The target is the co-chaperonin GroES from Rhodothermus marinus: MAKVKIKPLSDRVVIKPEPPEEKTESGLYIPDTAKEKPQRGTVIAVGPGRVENGTKIEMSVKEGDKVLYGKYAGTEITIDGEEYLIMRETDILGIIEEEK

The starting antibody Fv is: VH: QVQLVESGGGVVRPGRSLRLSCAASGFTFNKYSMNWVRQAPGKGLEWVAYINHNGSVKYYRDSVKGRFTISRDDSKNTLYLQMNSLRTEDTAVYYCARFFARPGRRGVFTSVFDVWGLGTTVTVSS VL: DIVMTQSPLSLSVTPGEPASISCRSSQSLLDDDGNNFLDWYLQKPGHSPQLLIYLASKRESGVPDRFSGSGSGTEYTLKISRVEAEDVGVYYCMQALENPLTFGQGTKLEIK

The site combines the GroES N-terminal segment (M1 to I6, including K3 and K5), a hydrophobic patch of I6, I44, I79 and Y84, and an acidic turn from D80 to E83. CDR-H3 pairs its backbone with the N-terminal segment and covers the patch, CDR-H1 meets the turn, and CDR-L1 faces the lysines.

Antibody residues are marked VH or VL and numbered sequentially along each chain, and unmarked residues belong to GroES. All structures and changes in binding described here are computed, with none measured. Each step is compared with the parent, meaning the best design so far.

## Step 1: VL D31E

Predicted affinity falls with VL D31E in CDR-L1. The aspartate lies against K3 and forms a salt bridge with it, while the glutamate variant cannot be placed reliably. The charge is unchanged, so the extra methylene may put the carboxylate in a poorer position.

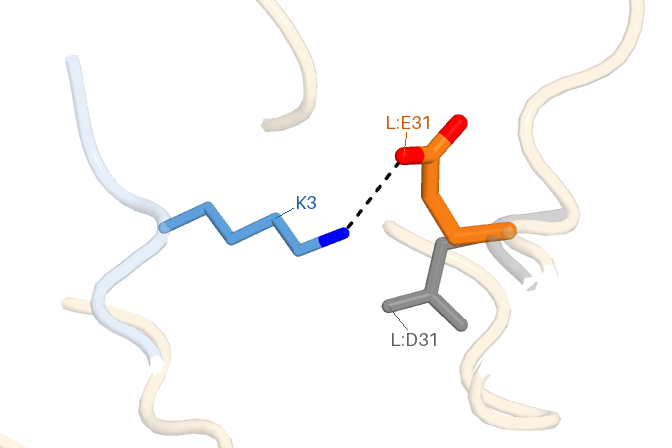
VL D31E beside GroES K3, with the old side chain gray, the new one orange and target residues blue. The close-ups each come from a single predicted structure, whose polar contacts are dashed; the discussion ignores those that don't recur across predictions.

## Step 2: VH Y50F

VH Y50F, in CDR-H2, leaves predicted affinity about level, and the parent stays. Tyrosine rests against M1 and hydrogen bonds to its backbone, whereas phenylalanine only grazes it. The hydroxyl and its bond therefore seem to contribute little.

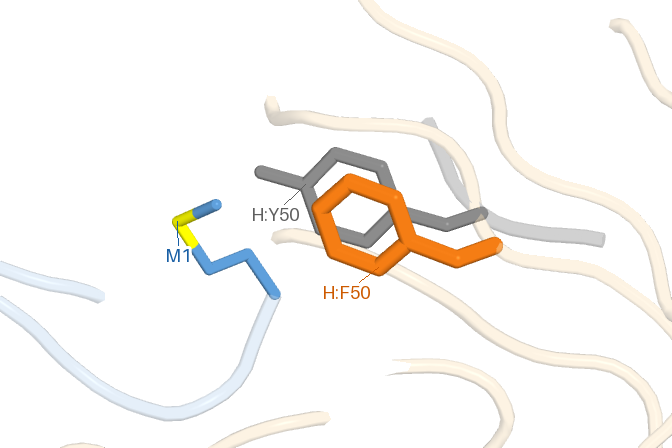
VH Y50F next to GroES M1.

## Step 3: VH Y50L

With VH Y50L, predicted affinity falls. The model is too uncertain to show what becomes of the contact with M1. Since phenylalanine is tolerated, the likely loss is the aromatic ring, whose flat shape leucine cannot reproduce.

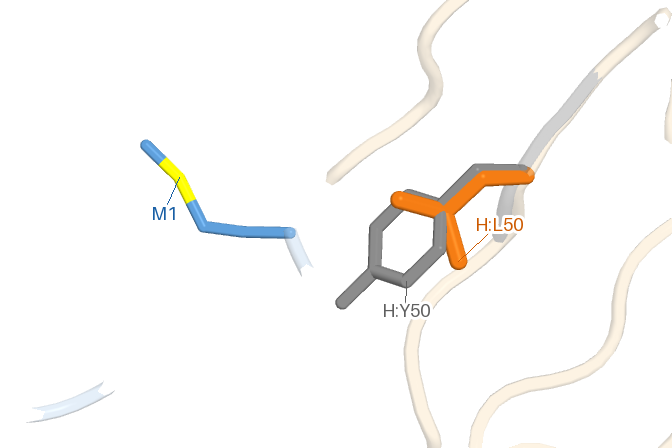
VH Y50L laid onto the parent's pose, with GroES M1.

## Step 4: VH S111I

The CDR-H3 mutation VH S111I lowers predicted affinity. Serine sits against A2, pairs backbones with it and hydrogen bonds to D80. There is no dependable structure for the variant, but isoleucine has no hydroxyl to offer the carboxylate and may be too bulky here.

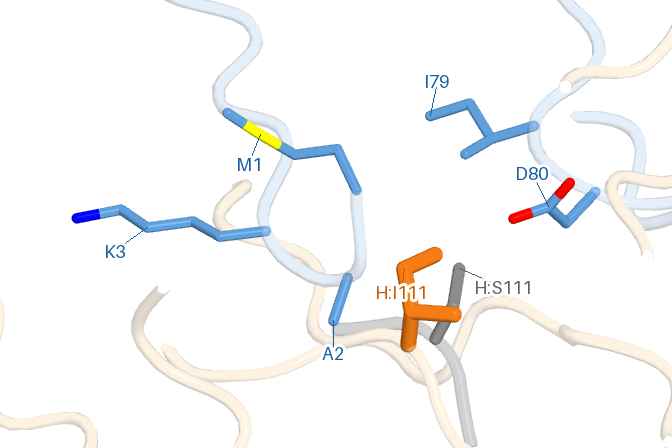
VH S111I overlaid on the parent's pose among GroES M1, A2, K3, I79 and D80.

## Step 5: VH F109I

Predicted affinity rises with VH F109I in CDR-H3, and this variant becomes the parent. Phenylalanine covers I6, I44, I79 and Y84 while its backbone bonds to V4. Isoleucine keeps all of this except the I44 contact, and nearby VH G107 gains a backbone hydrogen bond with I44. A smaller hydrophobic side chain may let the loop settle closer to the target.

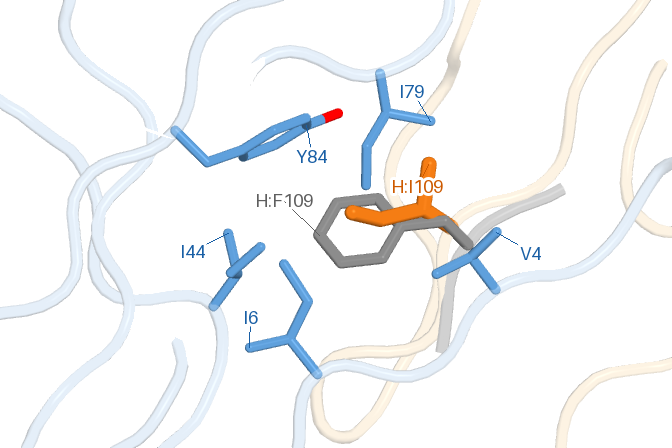
VH F109I with GroES V4, I6, I44, I79 and Y84.

## Step 6: VH Y50P

VH Y50P brings a steep fall in predicted affinity. In this parent the tyrosine only brushes M1, so that contact hardly explains the loss, and the variant has no reliable placement. Proline removes both the aromatic ring and a backbone NH, which could distort the strand leading into CDR-H2.

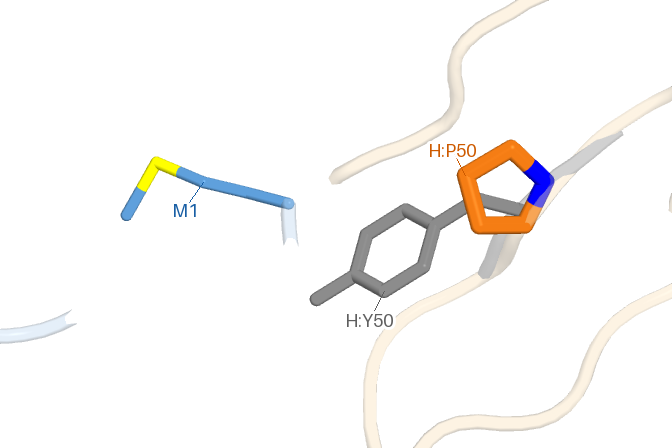
VH Y50P superimposed on the parent's pose near GroES M1.

## Step 7: VH A101V

Predicted affinity falls sharply with VH A101V in CDR-H3. Alanine fits against I79 and E82, with a backbone hydrogen bond to D80. The valine complex is uncertain, but a branched side chain probably lacks room where the backbones come so close.

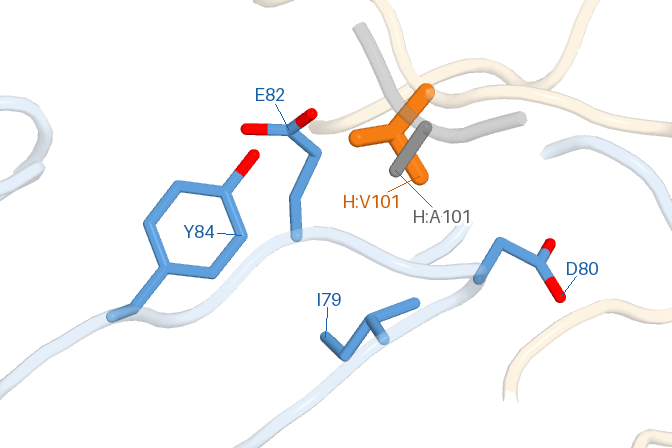
VH A101V with GroES I79, D80, E82 and Y84.

## Step 8: VH Y50L

Made again, now alongside VH F109I, VH Y50L causes a large fall in predicted affinity. The tyrosine it replaces has only marginal contact with M1, and leucine again gives no trustworthy structure. Taken together, the substitutions here suggest that the ring matters for supporting the antibody's own binding surface.

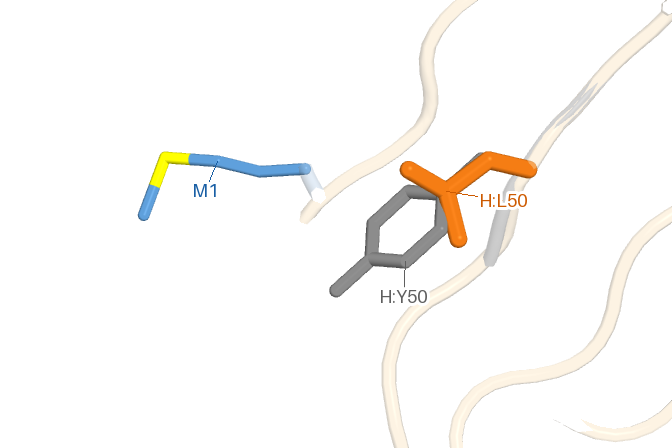
VH Y50L laid onto the current parent's pose beside GroES M1.

## Step 9: VL F37I

VL F37I, in CDR-L1, sends predicted affinity far below the parent's. Phenylalanine lies against K3, and an aromatic face suits the long side chain of lysine. Isoleucine may fail to provide that platform, though its contacts cannot be assigned with confidence.

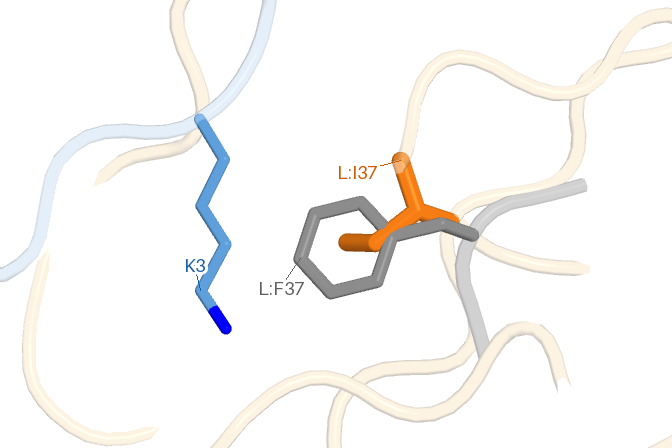
VL F37I overlaid on the parent's pose, with GroES K3.

## Step 10: VL L97D

With VL L97D in CDR-L3, predicted affinity rises, and the mutation is carried forward. Leucine has no consistent contact with GroES, whereas aspartate forms a salt bridge and a backbone hydrogen bond with K3. VH S111 also regains its packing against A2.

In exchange, VL D31 loses its salt bridge to K3, VH V108 comes away from K3, and VL D33 no longer lies against K5. The lysine at K3 thus changes partners, apparently for a better placed carboxylate.

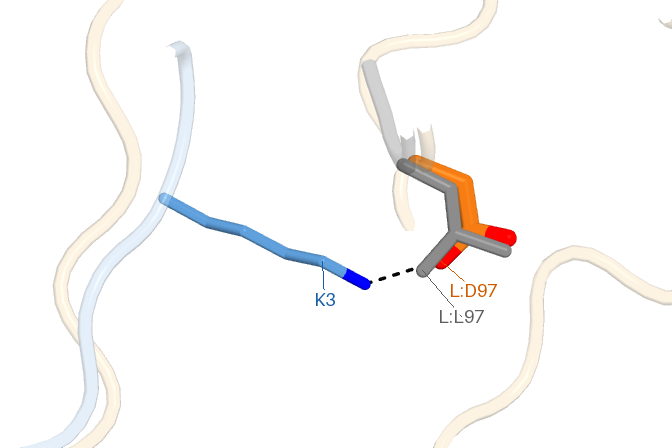
VL L97D beside GroES K3.

## Step 11: VH T110I

A large fall in predicted affinity follows VH T110I in CDR-H3. Threonine hydrogen bonds to the backbone of A2. Isoleucine is similarly branched but bigger and without a hydroxyl, so a lost bond or crowding is plausible, although the variant's model is too doubtful to confirm either.

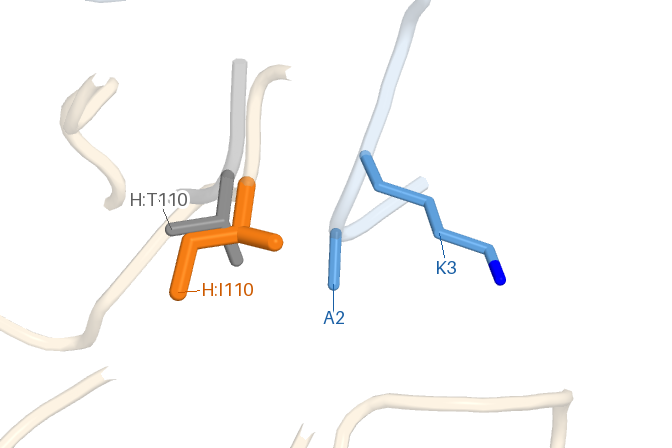
VH T110I superimposed on the parent's pose near GroES A2 and K3.

## Step 12: VH G107M

VH G107M, also in CDR-H3, lowers predicted affinity greatly. Glycine makes backbone hydrogen bonds with I6 and I44. Methionine keeps the I6 bond and touches I6, V14, I44, A45 and Y84, while VH A101 gains contact with D80.

However, the I44 bond disappears, along with the contacts of VH P103 with I44, VH R106 with E63 and VH I109 with I6. Making room for the side chain seems to push the loop out of position.

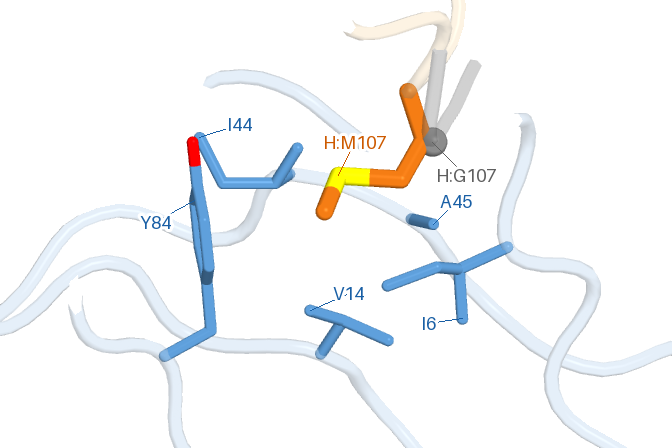
VH G107M among GroES I6, V14, I44, A45 and Y84.

## Step 13: VH F100S

The CDR-H3 mutation VH F100S raises predicted affinity and joins the parent. Phenylalanine leans on E82, while serine only skims D80 and E82, so the contacts do not explain the gain. Possibly a small polar residue is easier to accommodate beside the acidic turn than a hydrophobic ring.

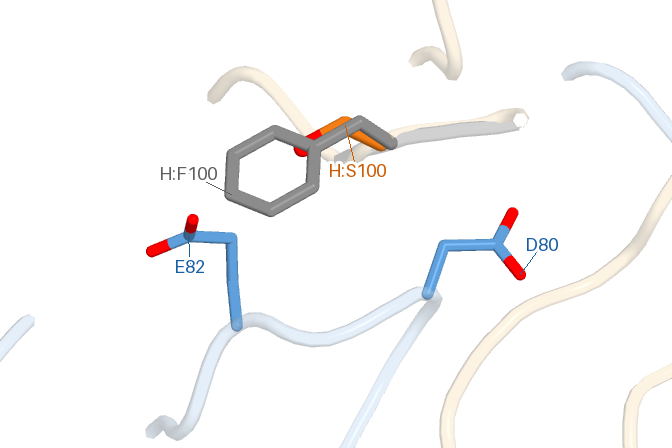
VH F100S with GroES D80 and E82.

## Step 14: VH G107S

Predicted affinity falls a long way with VH G107S. Serine preserves glycine's backbone bonds to I6 and I44, adds a hydrogen bond to the I6 backbone and touches A45, but VH P103 loses its contact with I44. Methionine costs that same contact, which suggests that even a small side chain disturbs a loop shape dependent on glycine.

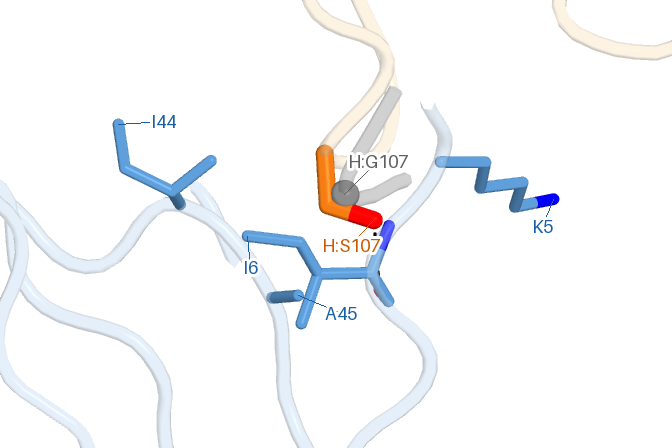
VH G107S with GroES K5, I6, I44 and A45.

## Step 15: VH S111M

For VH S111M, the fall in predicted affinity is large. Methionine retains the contacts with A2 and presses against I79 and D80, but gives up serine's hydrogen bond to D80. VH A101 also loses its backbone bond to D80, and VH K31 loses its T78 contact and E83 salt bridge. As with isoleucine, replacing the hydroxyl with nonpolar bulk is the likely problem, here loosening the hold on the acidic turn.

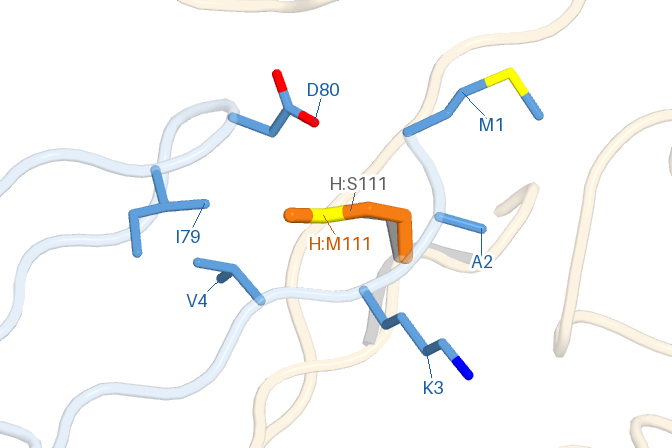
VH S111M among GroES M1, A2, K3, V4, I79 and D80.

## Step 16: VH I109L

VH I109L lowers predicted affinity. In the current parent, isoleucine reaches I44 as well as I6, I79 and Y84. Leucine keeps I79, Y84 and the backbone bond to V4, but trades I6 and I44 for packing against V4. Its branching appears to fit the patch less well, and a new hydrogen bond from VH S100 to E82 does not compensate.

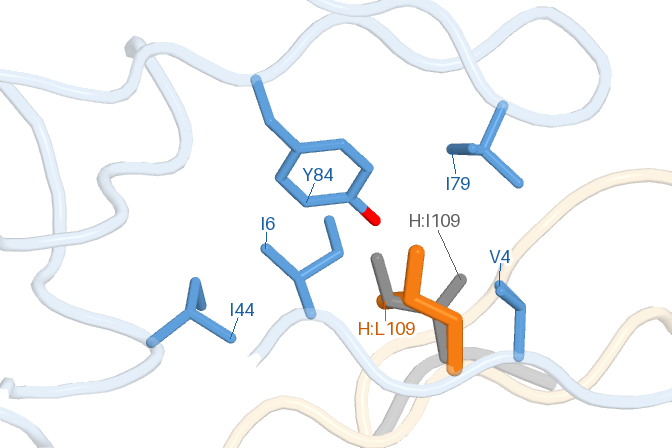
VH I109L with GroES V4, I6, I44, I79 and Y84.

## Step 17: VH S33A

Predicted affinity falls with VH S33A in CDR-H1. Serine bonds to D80 through both backbone and side chain, and alanine retains only the backbone bond. The hydroxyl probably matters, since the loss occurs even though VH S100 picks up a hydrogen bond to E82.

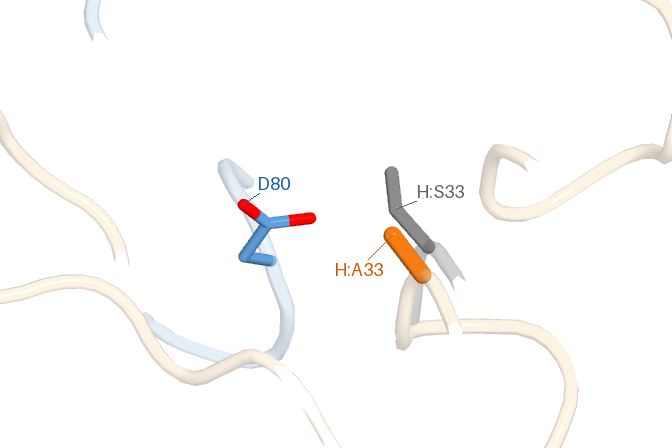
VH S33A beside GroES D80.

## The resulting design and what the target wants

The best design carries VH F100S, VH F109I and VL L97D: VH: QVQLVESGGGVVRPGRSLRLSCAASGFTFNKYSMNWVRQAPGKGLEWVAYINHNGSVKYYRDSVKGRFTISRDDSKNTLYLQMNSLRTEDTAVYYCARFSARPGRRGVITSVFDVWGLGTTVTVSS VL: DIVMTQSPLSLSVTPGEPASISCRSSQSLLDDDGNNFLDWYLQKPGHSPQLLIYLASKRESGVPDRFSGSGSGTEYTLKISRVEAEDVGVYYCMQADENPLTFGQGTKLEIK

Its predicted affinity is far above that of the starting Fv, and the modelled interface is moderately confident.

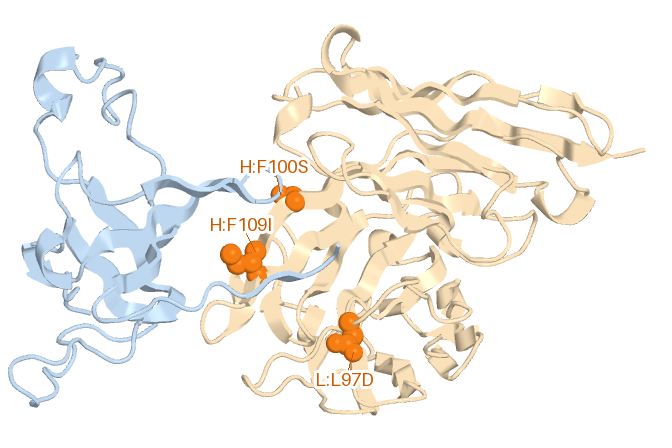
The whole final complex, with GroES pale blue, the Fv pale orange and the side chains that differ from the start as orange spheres.

The predictions favor a CDR-H3 that lies close enough to pair backbones with A2, V4, I6, I44 and D80. That fit goes with glycine at VH 107 and alanine at VH 101. At VH 109, isoleucine suits the hydrophobic patch better than phenylalanine or leucine.

Around this core, they favor small hydroxyl side chains: VH S33 and VH S111 for D80, VH T110 for the A2 backbone, and serine over phenylalanine at VH 100. K3 is best served by aspartate at VL 97 and an aromatic ring at VL 37. VH 50 also prefers an aromatic ring, though its hydroxyl appears dispensable.

The changes to avoid, by these predictions, are added bulk at VH 101, 107, 110 or 111, removal of the hydroxyls facing D80, loss of the rings at VH 50 and VL 37, and lengthening of VL D31. Extra contacts from one side chain are a poor trade here when they cost its neighbors theirs.